# A nanobody against a plasmid stabilization protein

How do you cover a greasy patch that has charges all around it? That was the problem posed by this site on a plasmid stabilization protein from Planctomycetia. Its helices put leucines and a phenylalanine beside glutamates and arginines, with a short strand alongside. A binder had to bury hydrocarbon without stranding the polar groups.

Here is the target: MKPTTLHEDAEAELCQALEYYAGQRPGLDGEFRREFEEALKRIRENPLTYAVEDDDGVRYCPLRRFPYTLVYVDLNDCVWVAAMAHQHRRPRYWAIRRPSV

And here is the starting nanobody: QVQLVESGGGSVQAGGSLRLSCVASGDTLSTYAIGWFRQAPGKEREGVAALSARIGMTYYADSVKGRFTVSLDNAKNTVYLQMNSLKPEDTALYYCAAAGPGRYPSLDPDDYDYWGQGTQVTVSA

Here is the predicted structure of the unmutated complex.
Amino acid sequence: MKPTTLHEDAEAELCQALEYYAGQRPGLDGEFRREFEEALKRIRENPLTYAVEDDDGVRYCPLRRFPYTLVYVDLNDCVWVAAMAHQHRRPRYWAIRRPSV
Amino acid sequence: QVQLVESGGGSVQAGGSLRLSCVASGDTLSTYAIGWFRQAPGKEREGVAALSARIGMTYYADSVKGRFTVSLDNAKNTVYLQMNSLKPEDTALYYCAAAGPGRYPSLDPDDYDYWGQGTQVTVSA
Repeated sequence: MKPTTLHEDAEAELCQALEYYAGQRPGLDGEFRREFEEALKRIRENPLTYAVEDDDGVRYCPLRRFPYTLVYVDLNDCVWVAAMAHQHRRPRYWAIRRPSV
Repeated sequence: QVQLVESGGGSVQAGGSLRLSCVASGDTLSTYAIGWFRQAPGKEREGVAALSARIGMTYYADSVKGRFTVSLDNAKNTVYLQMNSLKPEDTALYYCAAAGPGRYPSLDPDDYDYWGQGTQVTVSA
């Protein structure tokens, strides 16, 4: 099973979401974290679970209870997470992001 | 490549404290997922604590939550495990591990790429 790897801006987005929910009510950041981890496991175990919606190989794994989507690509050596995208961000704002070589 | 060297193990009585250190060379730990693991004789290696500095996240096994604290000193490229209120069941060989860059922290040893040689912690009743 190949690793999952996050773009540094996806890490920053995850950090910002966790900080936001920690400030909203006690324990909400833990609920968000668990849903993120379940989603990450799901795309790691079966990267093809979510269909490519455009012809660029990008797949979208939405969280259930939170307005965020893991934007990812199934690469040969890893499942690469380009963004932890809030649903109200501009479509494809992450499109310039590239995996590390 | 990152190389990891643990230190700070020893013998202590139950209720005591120890601080383990893991010094890294070859790369900076701030972009890595970092974990502390332990293995008691006859048992499988288990996750104790993990952290990611970039995400600002820490994990603890339920058995150590509230007693152990993991932290990173970027200037020294060193991760610490502060162990308080030690119990005999904490007796084990403790390992530092790293995965990354870009990896999410976990308590699963199979998720880690680089390992130290371990430092022994012995807690007597």

Every structure and binding effect I describe was computed, and none was measured. Numbering runs sequentially along each chain. Mutations were always in the binder, and the residues they touched belonged to the target. Each mutant was compared with its parent, the best design up to that point.

## The hydrophobic patch and its charged rim

Let's begin in CDR3 with Y104->H, whose predicted effect on binding was strongly unfavorable. The tyrosine had rested against the target's L14, F36, E37 and L40, hydrogen bonding to E37. Histidine kept that bond and reached T4 and L6, but stopped packing against L14 and E37. The smaller, more polar ring probably covered the patch less well.

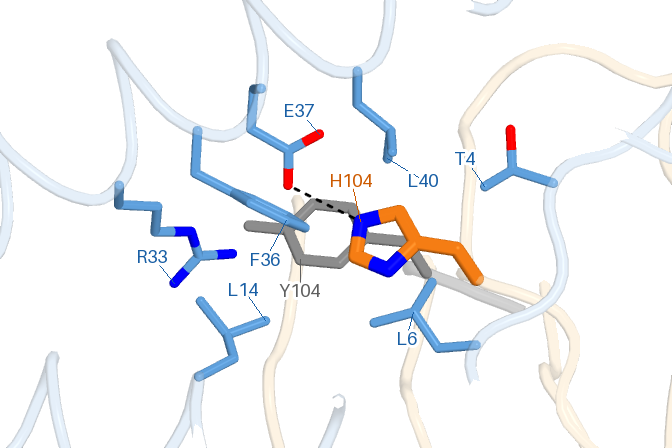
Y104->H beside target L14, F36, E37 and L40, with the old side chain gray, the new one orange and target residues blue. Here and below, any dashes link polar atoms that lie close in one sampled model; the text counts only contacts that most of the models share.

With R54->F and I55->M, in CDR2, binding was expected to fall far below the parent's. Binder R54 had formed salt bridges with target E8 and E11, while I55 touched E11 and L14. The mutant could not be placed reliably. Losing the positive charge was a plausible cause, though the two mutations could not be separated.

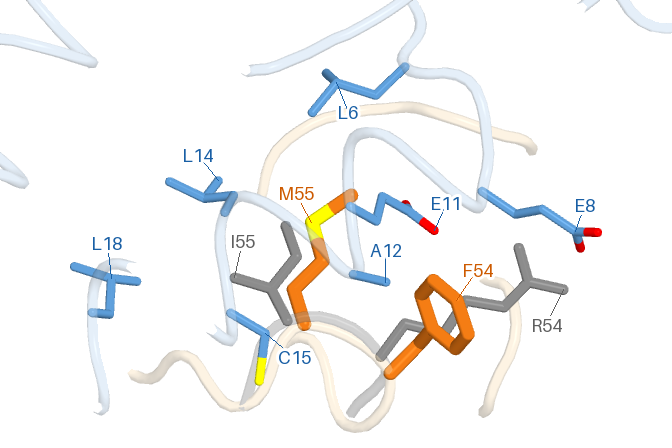
R54->F and I55->M laid onto the parent's pose, near target E8, E11 and L14.

The modelled grip of D110->F neither tightened nor loosened appreciably. Neither side chain at this CDR3 position held a lasting contact. Elsewhere, binder S52 and R54 gained hydrogen bonds to target E11 and the L6 backbone, while binder Y59 lost its bond to E37. The changes may have cancelled, and the parent stayed.

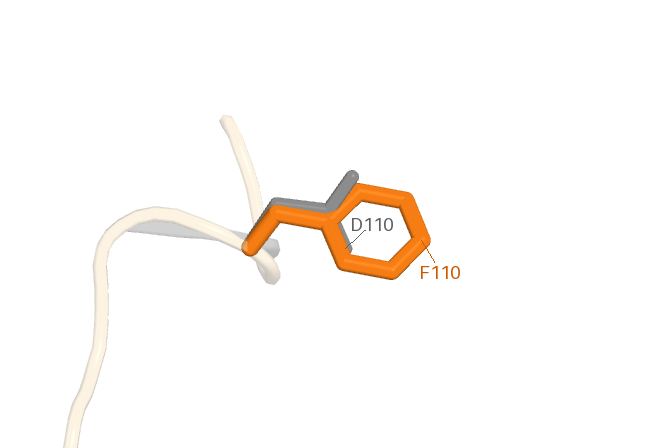
D110->F, with the old binder laid onto the new pose and no target residue close enough to draw.

For R54->N with G102->W, the predicted effect was heavily unfavorable. In CDR3, tryptophan preserved glycine's backbone hydrogen bond to target L6 and added packing against E8 and E11. Asparagine, however, offered only a hydrogen bond to E11 where arginine had paired with both glutamates. The extra surface may not have repaid the lost charge.

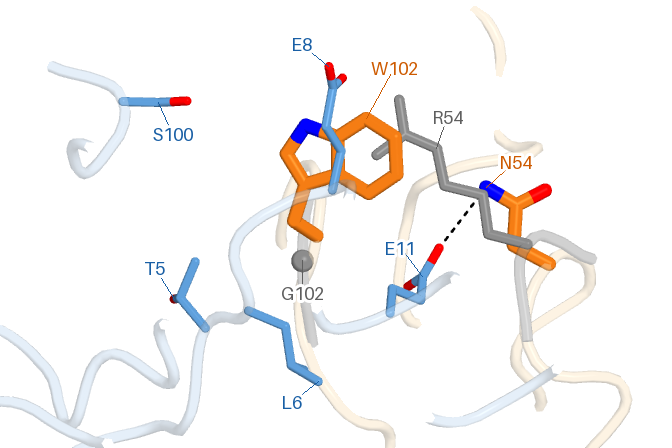
R54->N and G102->W near target L6, E8 and E11.

Once R54->S, I55->F and Y104->F were combined, binding was expected to drop sharply. No dependable pose emerged. The mutant lacked both the arginine that met the target's glutamates and the hydroxyl that could bond to E37, and either might have mattered.

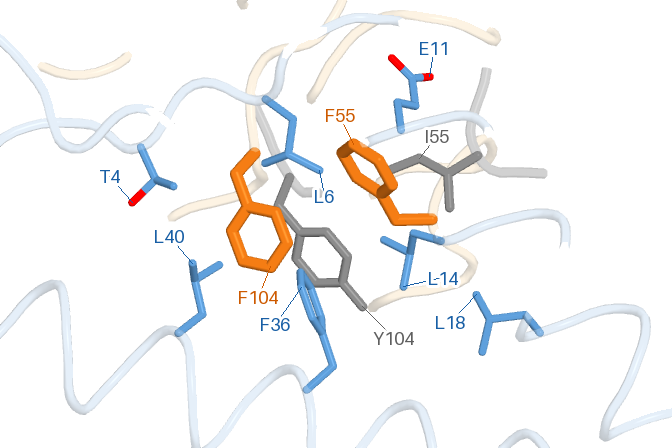
I55->F and Y104->F near target E11, L14, F36 and L40.

## The CDR2 turn and the CDR3 loop

With I55->Q and D110->F, the predicted grip tightened. Isoleucine had leaned on target E11 and L14. Glutamine instead lay against E11 and A12 and hydrogen bonded to the E8 backbone, while F110 only grazed R44. The bonds from binder S52 to E11 and from R54 to the L6 backbone reappeared.

Remember that D110->F alone had been neutral. That pointed to glutamine, whose amide may suit this polar helix face better than a branched hydrocarbon. Both mutations went into the new parent.

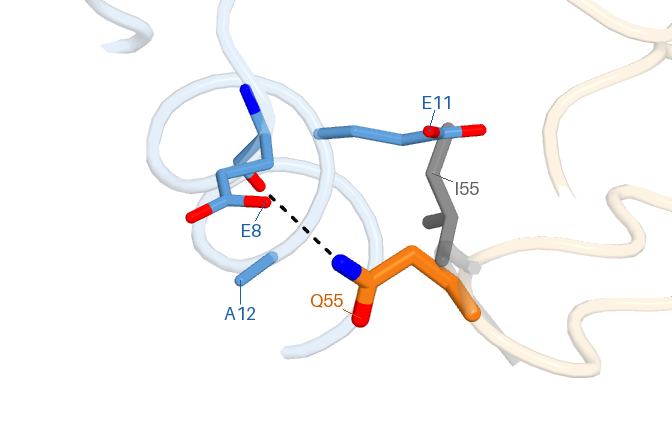
I55->Q near target E8, E11 and A12, with the old binder laid onto the new pose.

The computed effect of R54->K, G102->Y and D111->P was severely unfavorable. In the parent, R54 bonded to target L6 and E11, G102 paired with the L6 backbone, and D111 in CDR3 formed a salt bridge with R44. The mutant had no trustworthy pose. Lysine retained the charge but has fewer hydrogen-bonding options than arginine, and the other two mutations could have strained the loop.

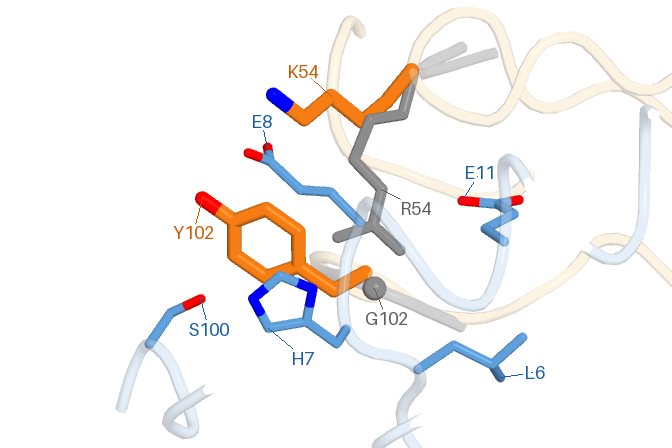
R54->K and G102->Y laid onto the parent's pose, near target L6, E8 and E11.

With G102->N, Y104->L and P105->I, all in CDR3, binding was expected to decrease greatly. The model could not settle on a complex. The ring covering target L14, F36 and L40 was gone, along with a glycine and a proline that may have shaped the loop, so no single cause stood out.

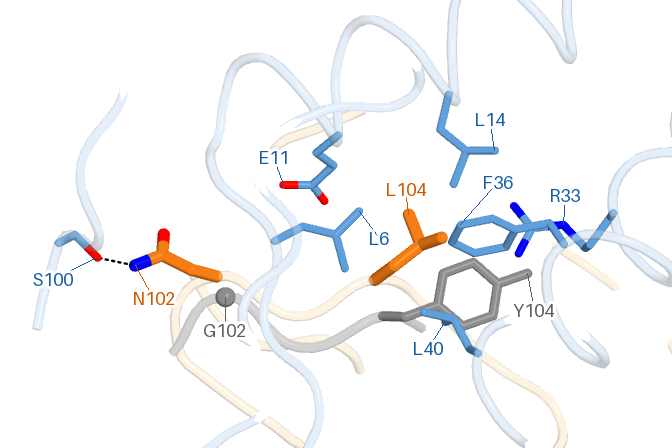
G102->N and Y104->L near target L6, L14, F36 and L40.

The modelled grip of R103->K with D111->I loosened drastically, and its position on the target was uncertain. Binder R103 had rested on target P3, close to the like charge of R44. Lysine remained positive, while isoleucine removed the acid that had paired with R44, perhaps leaving that repulsion unbalanced.

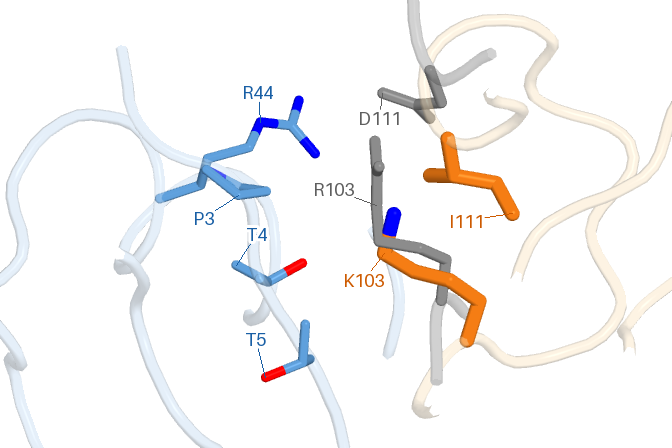
R103->K and D111->I near target P3 and R44.

For Y59->F in CDR2 with R103->L, the prediction was strongly unfavorable. Phenylalanine kept tyrosine's contact with target R33 and added L18. Leucine kept P3, added T5 and removed the positive charge near R44. These contacts looked like gains and did not explain the result.

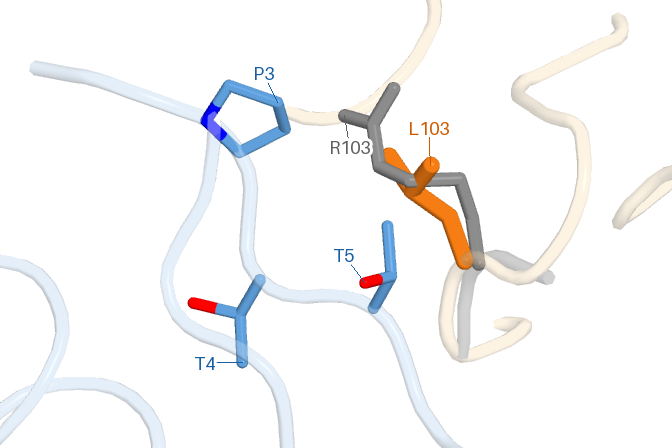
R103->L beside target P3, T4 and T5.

## Along the target's first helix

With P105->K alone, binding was expected to decline steeply. Proline had only brushed target E11, and you might imagine lysine making a salt bridge there. Yet no reliable pose was found. The charged side chain may have been hard to accommodate between the proteins.

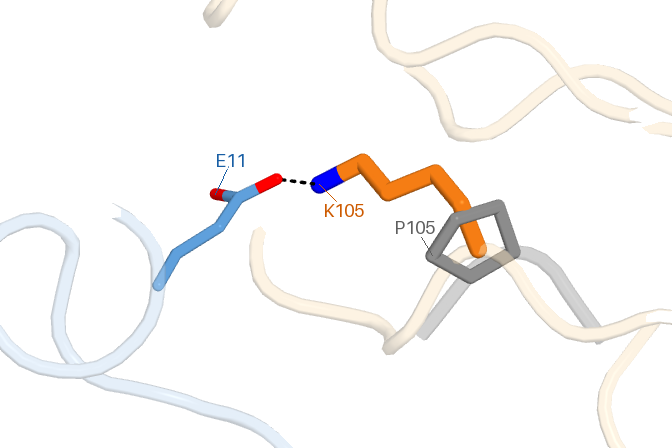
P105->K near target E11.

At the same position, P105->F tightened the predicted grip. The ring packed against target C15, while binder M57 gained contacts with L18 and E19 and binder Y104 hydrogen bonded to R33. Proline was evidently replaceable, and a nonpolar ring probably suited the cysteine's surroundings better than a charge. This mutant became the parent.

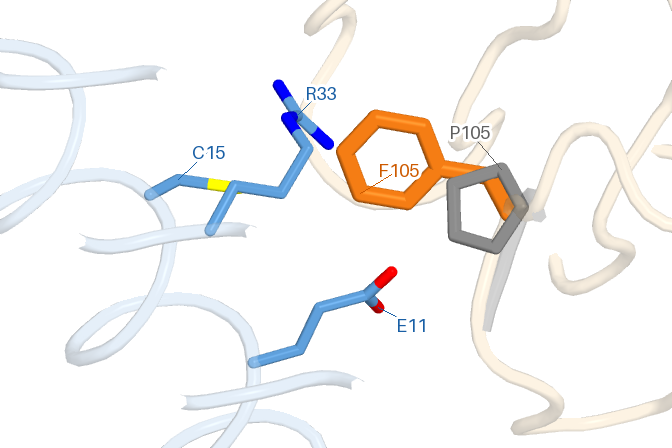
P105->F near target E11, C15 and R33.

Next came R54->F by itself, with a very unfavorable computed effect. Phenylalanine still touched target E8, but gave up the salt bridge with E11 and the hydrogen bond to the L6 backbone. Binder Q55 also lost its bond to the E8 backbone. Here the damage could be traced to one position, and it suggested that bulk could not replace arginine's polar chemistry.

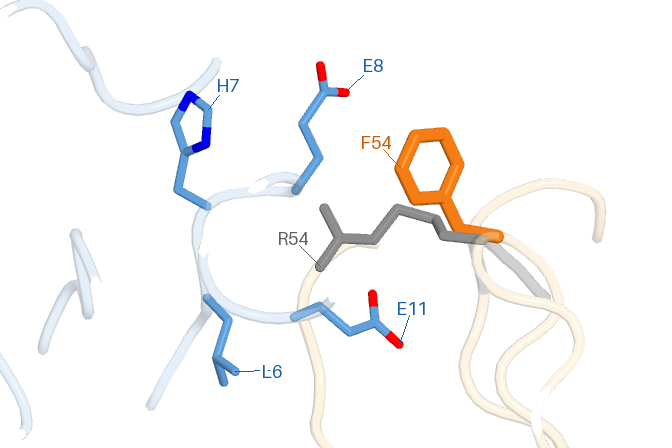
R54->F beside target L6, E8 and E11.

Once M57->S, A99->G and D108->E were introduced, binding was expected to increase. In CDR2, methionine had spanned target C15, L18 and E19, whereas serine touched only C15. The two CDR3 positions made no persistent contact before or after. Binder Y59 regained its hydrogen bond to E37, and R103 formed one to T5.

There were losses too: Q55's bond to the target's E8 backbone, Y104's contact with L40, and D111's salt bridge with R44. The loops may have settled better overall, but I cannot credit any one mutation. All three were carried forward.

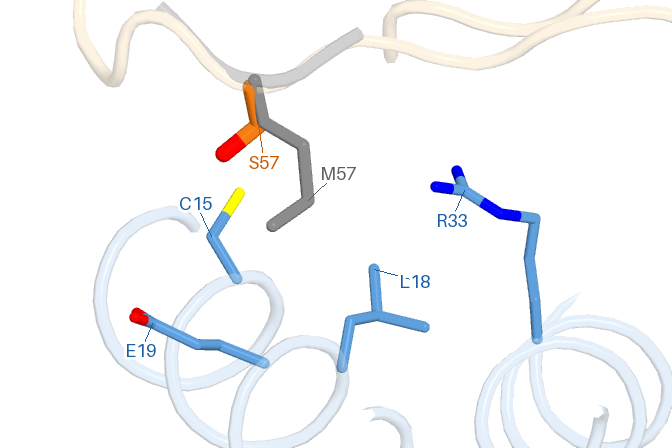
M57->S near target C15, L18 and E19.

The modelled grip of R54->N, T58->P and Y59->F was far looser. Asparagine made only glancing contact with target E11 and C15, without arginine's bonds. Proline lost threonine's faint touch on R33, and phenylalanine kept R33 but let go of E37. CDR2 had shed polar links to both helices, a likely reason for the decline.

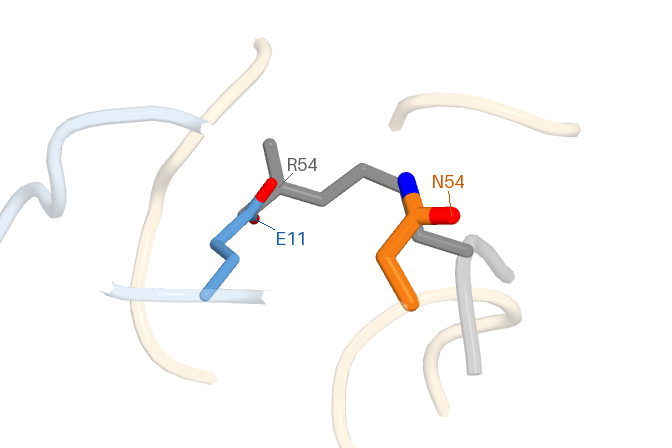
R54->N near target E11, with the old binder laid onto the new pose.

## The first helix and the N-terminal edge

For R54->Y, F105->L and F110->L, the predicted effect was deeply unfavorable, with no convincing pose. In the parent, F105 covered target C15, and F110 by now lay against M1, K2 and R44. Shrinking those side chains may have hurt, though losing R54's salt bridge with E11 could have been enough.

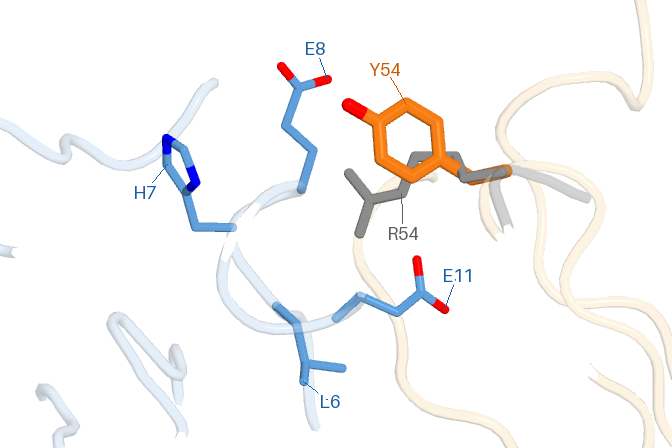
R54->Y laid onto the parent's pose, near target L6, E8 and E11.

With Q55->I, T58->W and F110->A, binding was expected to decrease substantially. Isoleucine kept glutamine's contacts with target E11 and C15 but lost A12. Tryptophan, like threonine, scarcely reached R33, and alanine only skimmed the edge that F110 had covered. Binder R54 also lost its hold on L6 and E8. D111 recovered its salt bridge with R44, which apparently did not compensate.

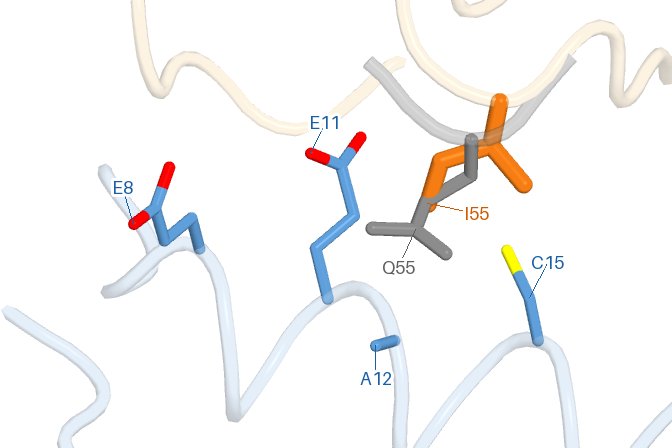
Q55->I near target E8, E11, A12 and C15.

The predicted grip of F110->Y stayed about level. Tyrosine still packed against target M1 and R44, trading the K2 contact for a hydrogen bond to R44. Either ring seemed acceptable here, and the parent kept phenylalanine.

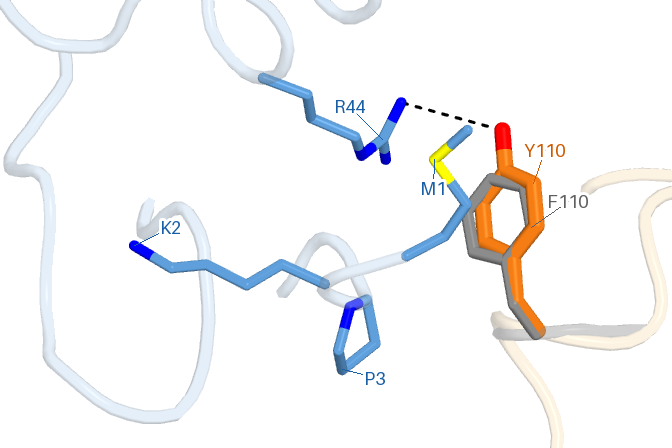
F110->Y near target M1, K2 and R44.

## The whole interface

The best design carried I55->Q, M57->S, A99->G, P105->F, D108->E and D110->F. It was predicted to bind far better than the starting nanobody, with a confidently modelled interface.

Here is its sequence: QVQLVESGGGSVQAGGSLRLSCVASGDTLSTYAIGWFRQAPGKEREGVAALSARQGSTYYADSVKGRFTVSLDNAKNTVYLQMNSLKPEDTALYYCAAGGPGRYFSLEPFDYDYWGQGTQVTVSA

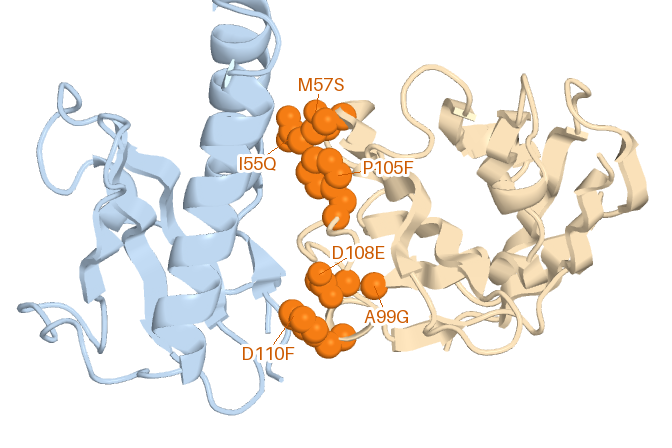
The final complex, with the target pale blue, the binder pale orange and the side chains that differ from the start as orange spheres.

So what did this target want? The predictions favored arginine at binder position 54, bridging target E11 and the L6 backbone. Nearby, they favored glutamine at 55 and phenylalanine at 105 against the first helix, with S52 bonding to E11 and a small serine sufficing at 57. Over the target's L6, L14 and F36 they favored tyrosine at 104, which also bonded to R33 and E37, the same pair that binder Y59 touched.

Along the target's strand, binder G102, R103 and D111 hydrogen bonded to L6, T5 and T4 respectively, although none was mutated alone. Position 110 accepted either phenylalanine or tyrosine against M1 and R44.

The clearest things to avoid, by these predictions, were phenylalanine at 54, histidine at 104 and lysine at 105. Every mutant that replaced R54 fared far worse, and extra packing was no guarantee of improvement. The favored binder put its rings on the nonpolar surfaces and kept polar partners for the glutamates and the exposed backbone.